The target was FabZ, the 3-hydroxyacyl-[acyl-carrier-protein] dehydratase from Dictyoglomus.

Target sequence: MREIDILSILPHRFPFLFVDKVIEYKEGESLKAVKNVSYNDYFFIGHFPQRPVMPGVLMVEALAQASGLLLYLTYGEGKDPNSFMAYLAGINNFKFRRNVFPGDVLILEVKIKQTLRNIYKLDTKAFVDDKLVAEGEITIALGG

Starting minibinder: GPNMTLKELIEVAEEYLKNGGKYSVYELVFMADKIISKFNDDDDDSEESNKLLDKLLELILIAIYQEYKRYKRRN

The predicted pose of the binder on its target:
Amino acid sequence: MREIDILSILPHRFPFLFVDKVIEYKEGESLKAVKNVSYNDYFFIGHFPQRPVMPGVLMVEALAQASGLLLYLTYGEGKDPNSFMAYLAGINNFKFRRNVFPGDVLILEVKIKQTLRNIYKLDTKAFVDDKLVAEGEITIALGG
Amino acid sequence: GPNMTLKELIEVAEEYLKNGGKYSVYELVFMADKIISKFNDDDDDSEESNKLLDKLLELILIAIYQEYKRYKRRN
């Protein structure tokens, strides 16, 4: 698989860019990405000096960013990423199963499960060491 | 107690998106995490609580995205 230039696709930057690398992509179907969790992540400032834990809401943000990458690579490649309009349309049934700590490698798995016109429902799951840490449904509307 | 409820934090996030509220997006993220952790510890899996948690997550993700749209306009 060719190297995917995340910075050319996603507008997000420090401290809320949470996709470090794409490791698997199946056009129109699924994508796997990586977030390396380190002590230097900004969200650990004041988020608990003796018990650093990645906020669950930021795991959801990481999955949303991976979902956006999948949709751009499938439907938007060749277009200016700044003109590719993708909107968060829903979050459903999110569950947090395990804490995530510095040193963990978060594997972000997103899959298109339902398409209706311009609305895409994605099943999303995050793993550390092959154990599920978070899962839920993200709905994205592509507009133009 | 003085702890914010889930419904109260949703209102705070909605006000942030509308008028910019008194909290930064970073503070909203930390407040949301605290509430999410409490519900996981309490094993609260009611349909009402799950829908409110989903709504809070949605609002926070929108707030994060708006931070980068605002930053991009200034640069």
């Amino acid at each position: 698989m060719r190297e995917i230039d995340i910075l050319s696709i996603l507008p997000h930057r420090f401290p809320f860019l949470f996709v470090d690398k794409v490791i698997e992509y199946k056009e129109g179907e699924s994508l796997k990405a990586v977030k390396n969790v380190s002590y230097n992540d900004y969200f650990f400032i004041g988020h608990f000096p003796q018990r650093p834990v990645m906020p669950g809401v930021l795991m959801v943000e990481a999955l949303a960013q991976a979902s956006g990458l999948l949709l751009y690579l499938t439907y938007g490649e060749g277009k200016d990423p700044n003109s590719f309009m993708a909107y968060l349309a829903g979050i459903n049934n999110f569950k947090f199963r395990r804490n995530v700590f510095p040193g963990d490698v978060l594997i972000l798995e997103v899959k298109i499960k339902q398409t209706l016109r311009n609305i895409y429902k994605l099943d999303t799951k995050a793993f550390v060491d092959d154990k599920l840490v978070a899962e839920g449904e993200i709905t994205i509307a592509l507009g133009g | 107690g003085p702890n914010m409820t889930l419904k109260e934090l949703i209102e705070v996030a909605e006000e942030y998106l509308k008028n910019g509220g008194k909290y930064s997006v970073y503070e909203l993220v930390f407040m949301a995490d605290k509430i999410i952790s409490k519900f996981n510890d309490d094993d609260d899996d009611s349909e009402e609580s799950n829908k409110l948690l989903d709504k809070l997550l949605e609002l926070i993700l929108i707030a994060i995205y708006q931070e980068y749209k605002r930053y991009k306009r200034r640069n």

All structures and binding effects were computed rather than measured, and may be mistaken.

The first mutant combined the binder changes Phe30Val and Leu57Phe. Phe30 had lain against target Phe43 and His47, and Leu57 in a hydrophobic pocket of target Val57, Val60, Ile91, Phe94 and Phe96. Relative to the start, the pair lowered predicted affinity and was dropped. Val30 lost Phe43 and Phe57 lost Val60, suggesting that shape mattered as well as hydrophobicity.

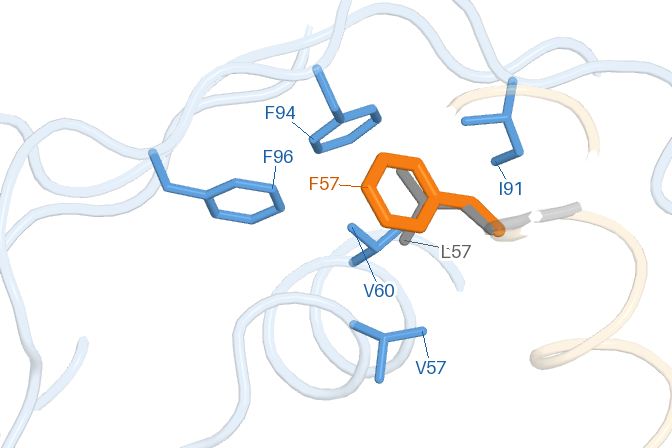
Leu57Phe, old side chain gray and new orange, with target Val57, Val60, Ile91, Phe94 and Phe96 in blue. Here and below, any dashes link polar atoms that lie close in one sampled model; the text counts only contacts that most of the models share.

Ile36Ala and Asp54Leu followed. Ile36 had touched target Phe96, while Asp54 hydrogen-bonded to the target backbone at Asn93 and Phe94. The outcome was a large loss of predicted binding. The binder adopted a different pose, with Leu54 on target Leu88, perhaps because leucine's side chain cannot form those bonds.

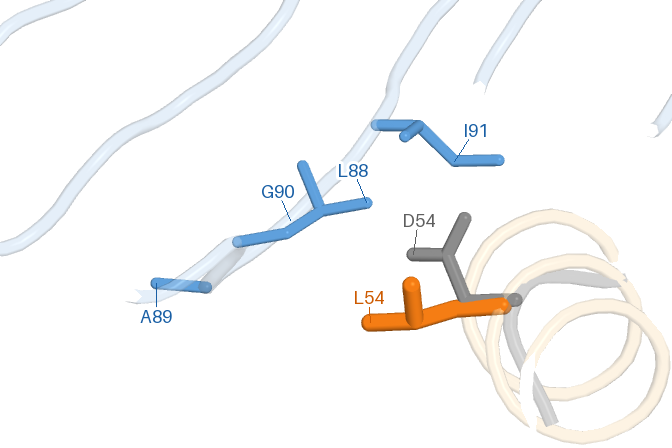
Asp54Leu near target Leu88 to Ile91, with the old binder laid onto the new pose.

Ile64His and Tyr68Gln replaced two neighbors of target Phe16, the tyrosine also bonding to that loop's backbone. The computed verdict was roughly neutral, and neither was kept. His64 hydrogen-bonded to target Tyr42, possibly offsetting the backbone bonds that Gln68 lacked.

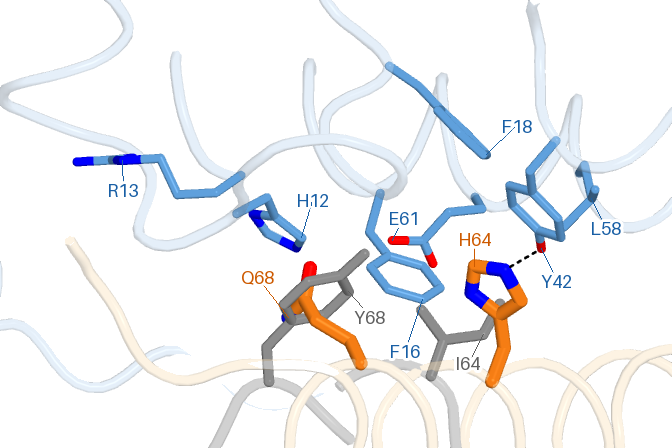
Tyr68Gln and Ile64His with target His12, Phe16, Phe18 and Tyr42.

Asp54Glu lengthened the backbone-binding aspartate, and Leu61Glu replaced a leucine touching target Val60, Glu61 and Leu88. Against the starting design, they sharply lowered predicted affinity. The pose shifted, Glu54 made no backbone bonds, and binder Glu61 lay near target Glu61, where like charges probably repelled.

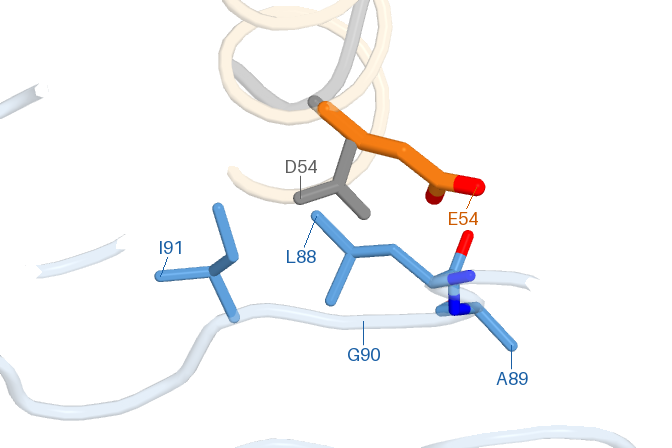
Asp54Glu near target Leu88 and Ala89, with the old binder laid onto the new pose.

Asn40Leu changed a loop residue that grazed target Phe96, and Tyr68Met the tyrosine bonded to target Arg13, Phe14 and Phe16. The outcome was a predicted gain, making this the best design so far. Leu40 settled against Phe96 and Met68 against target Pro11, His12 and Phe16, so nonpolar contact may have outweighed the lost bonds.

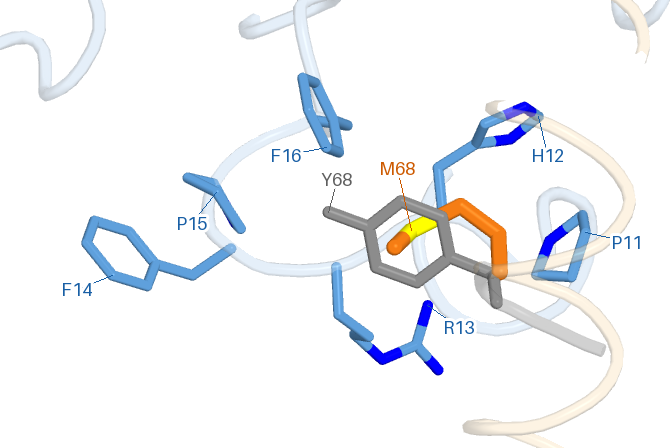
Tyr68Met beside target Pro11 to Phe16.

Leu57Asn altered the pocket leucine, and Ile64Leu a neighbor of target Phe16 and Glu61. The computed verdict was a large loss. Asn57 retained only target Val57, and Leu64 left Phe16. A polar amide probably suited the oily pocket poorly.

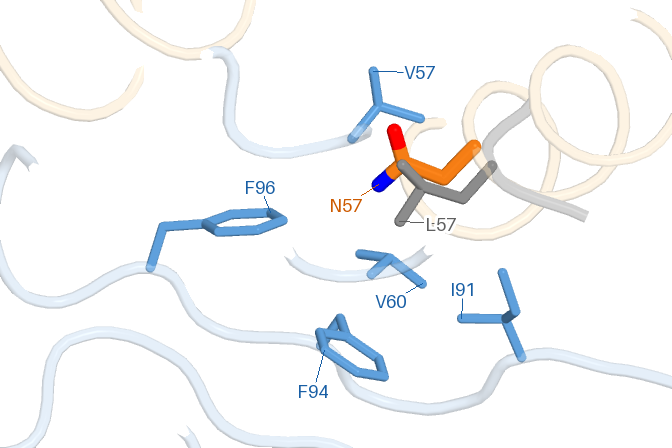
Leu57Asn with target Val57, Val60, Ile91, Phe94 and Phe96.

Asp54Tyr replaced the backbone-binding aspartate, and Tyr65Trp a ring that skimmed target Pro11 and His12. Compared with the best design so far, they greatly lowered predicted affinity. Tyr54 still bonded to target Phe94 and Trp65 bonded to target Glu61, but binder Leu57 lost much of its pocket, perhaps displaced by the added bulk.

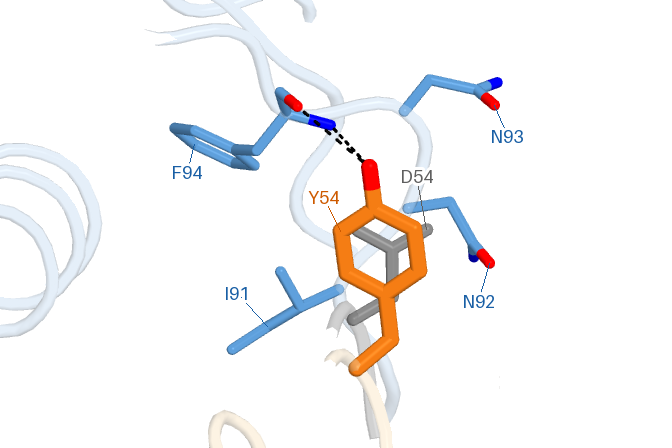
Asp54Tyr beside target Ile91 to Phe94.

Ile64Val and Tyr65Thr shrank the isoleucine touching target Phe16 and Glu61 and its lightly engaged neighbor. The outcome was a loss of predicted binding. Val64 kept only Phe16 and Thr65 made no lasting contact, suggesting insufficient reach.

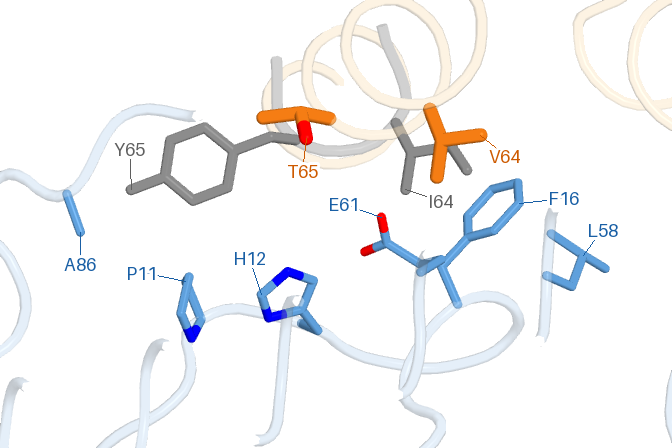
Ile64Val and Tyr65Thr with target Pro11, His12, Phe16 and Glu61.

Phe30Leu changed a ring that by then lacked stable contacts, and Leu53Phe a residue brushing target Phe94 and Phe96. The computed verdict was a loss. Leu30 met target His47 and Phe53 met Phe96, contacts that did not explain the result.

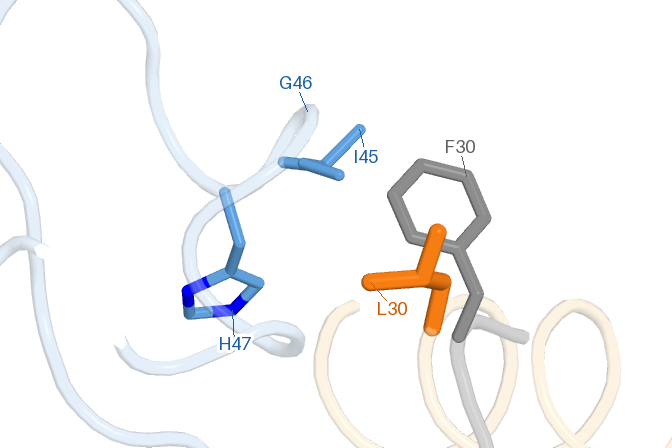
Phe30Leu near target Ile45, Gly46 and His47.

Tyr26Trp enlarged a ring resting on target Pro15, Phe16 and Tyr42, while Met68Asp replaced the methionine beside target His12 and Phe16. Together they raised predicted affinity over the best design so far and were carried forward. Trp26 added target Phe43, and Asp68 hydrogen-bonded to His12 and the backbone of target Arg13. Either the broader ring or the new bonds could have helped.

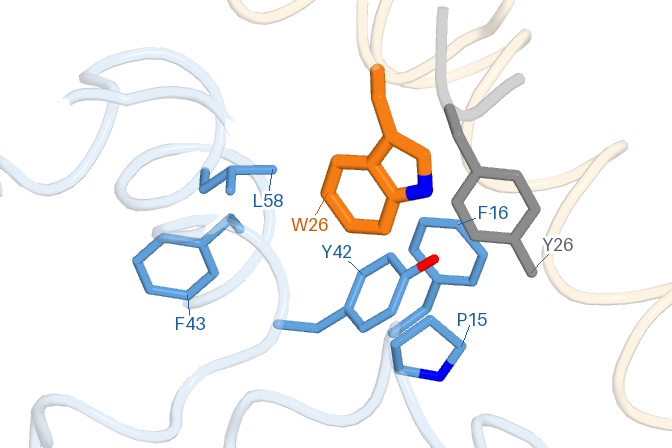
Tyr26Trp with target Pro15, Phe16, Tyr42 and Phe43.

Asp68Met removed that hydrogen-bonding aspartate, and Tyr71Trp enlarged a ring scarcely reaching target Phe14. The outcome was a predicted gain, and both were kept. Met68 touched target His12 and Phe16, while Trp71 joined binder Trp26 on target Pro15, Phe16 and Tyr42. Binder Trp26 also reached target Ile45, and binder Phe30 target Phe43 and Phe44. Fuller coverage of this aromatic patch was the likely benefit.

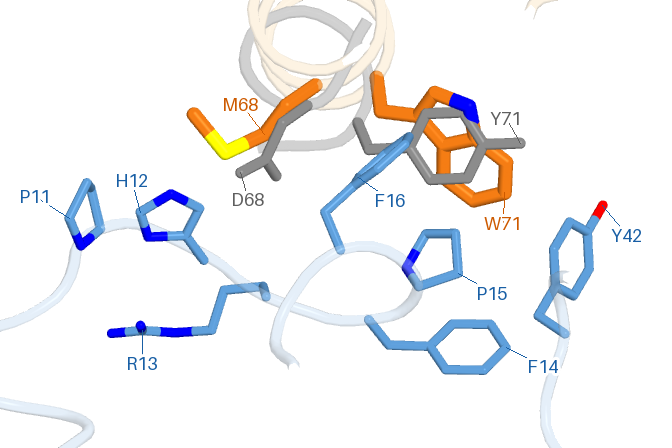
Asp68Met and Tyr71Trp with target His12, Pro15, Phe16 and Tyr42.

Leu40Asn replaced a leucine now spanning target Phe96, Arg97 and Arg98, and Glu58Leu a neighbor of target Ile91. The computed verdict was a loss. Asn40 bonded to the Phe96 backbone and Leu58 added target Leu88 and Gly90, apparently too little to repay the packing lost here and at the aromatic patch.

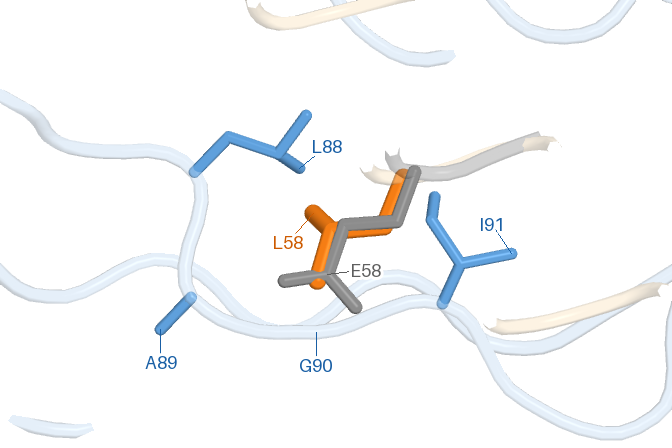
Glu58Leu beside target Leu88 to Ile91.

Phe39Ala removed a ring glancing off target Phe96, and Leu61Pro the leucine against target Val60, Glu61 and Leu88. Relative to the best design so far, they steeply lowered predicted affinity. Ala39 made no persistent contact, and Pro61 kept only Leu88. Proline, lacking an amide hydrogen, may have distorted the helix.

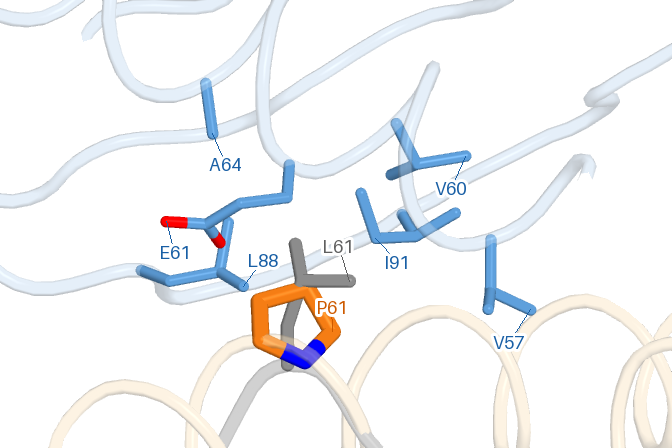
Leu61Pro with target Val60, Glu61 and Leu88.

Leu40Asn again replaced the leucine along target Phe96 to Arg98, now with Ile62Lys at a position without regular contacts. The outcome was a loss of predicted binding. Asn40 again traded packing for a backbone bond, while Lys62 merely grazed target Leu88. The repetition suggested a preference for leucine at binder position 40.

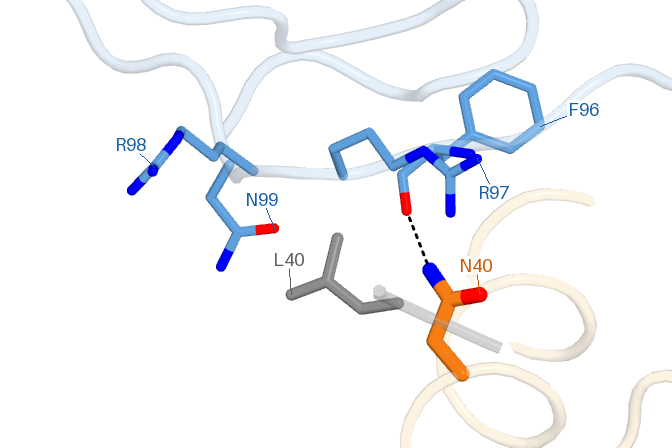
Leu40Asn beside target Phe96 to Asn99.

Phe30Met replaced the ring among target Phe43, Phe44, His47 and Pro55, and Asp54Phe the backbone-binding aspartate. The computed verdict was a large loss. Met30 held only His47, and Phe54 lay along target Ile91 to Phe94 without hydrogen bonds. Both sites probably suffered.

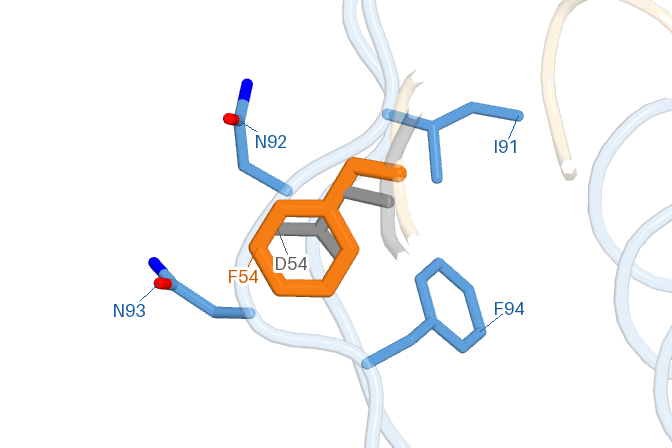
Asp54Phe beside target Ile91 to Phe94.

Leu61Phe and Ile64Trp enlarged residues touching target Val60 and Phe16, respectively. Against the best design so far, they greatly lowered predicted affinity. The rings reached new partners, including target Ala64 and Phe18, but binder Trp26 and Phe30 lost contacts, and binder Asp41 its backbone bond to target Phe96. The bulk may have wedged the surfaces apart.

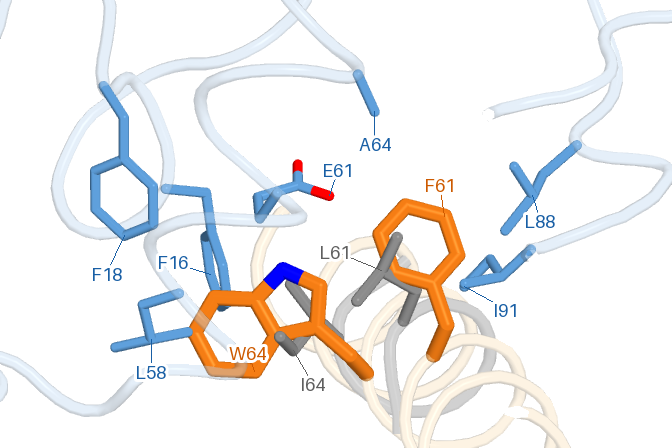
Leu61Phe and Ile64Trp with target Phe16, Phe18, Glu61, Ala64 and Leu88.

Leu57Ile and Leu61Tyr changed the leucines that shared target Val60. The outcome was a loss of predicted binding. Ile57 lost target Val57, Tyr61 exchanged Val60 for target Ala64, and binder Asp43 lost its salt bridge to target Arg97. Leucine's shape seemed to fit better at one or both sites.

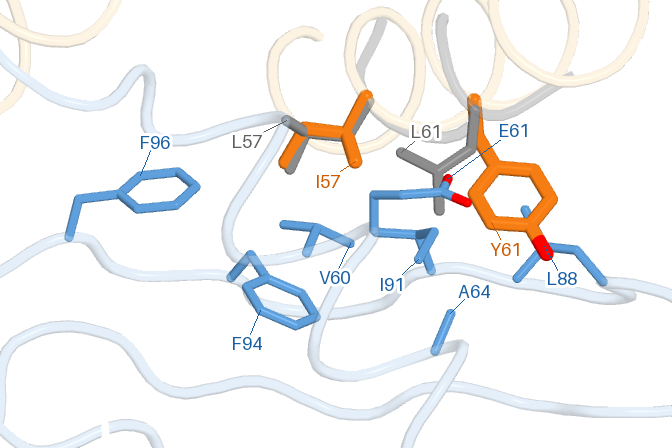
Leu57Ile and Leu61Tyr with target Val60, Glu61, Ala64 and Phe94.

Leu53Pro and Asp54Pro replaced a neighbor of target Phe96 and the backbone-binding aspartate. The computed verdict was a large loss. Pro53 disengaged and Pro54 only brushed target Ile91 and Asn92. Adjacent prolines probably disrupted the helix besides removing the hydrogen bonds.

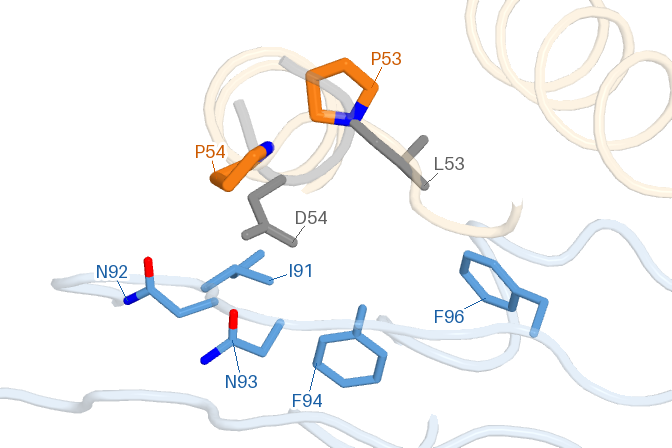
Asp54Pro and Leu53Pro with target Ile91 to Phe94 and Phe96.

The best design overall carried Tyr26Trp, Asn40Leu, Tyr68Met and Tyr71Trp, and was predicted to bind far better than the start.

Final sequence: GPNMTLKELIEVAEEYLKNGGKYSVWELVFMADKIISKFLDDDDDSEESNKLLDKLLELILIAIYQEMKRWKRRN

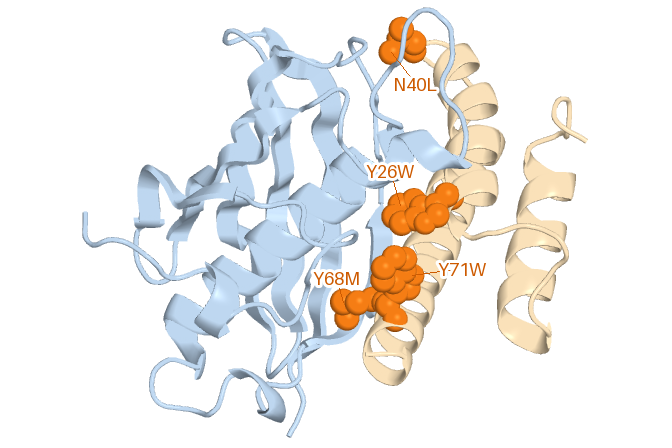
The final complex, target pale blue and binder pale orange, with side chains that differ from the start as orange spheres.

Because changes came in pairs, preferences at single positions remained inferences. The predictions favored broad rings over the target's aromatic patch: binder Trp26 and Trp71 on target Pro15, Phe16 and Tyr42, and binder Phe30 on target Phe43, Phe44 and His47. Along the binder's third helix they favored medium aliphatic side chains, with Leu57 in the hydrophobic pocket, Leu61 against target Val60, and Ile64 against target Phe16. Binder Leu40 suited the target loop at Phe96, while binder position 68 accepted varied chemistry and ended as methionine.

Among polar contacts, the predictions favored keeping binder Asp54 on the backbone of target Asn93 and Phe94, since every mutant replacing it fared far worse. Binder Asp33 bonded to the backbone of target Gly56, and binder Asp43 and Asp45 paired with target Arg97 and Lys95, although these aspartates were never varied. The predictions argued against a polar residue at binder position 57, an acid facing target Glu61, and prolines or bulky rings in the middle of the third helix's binding face.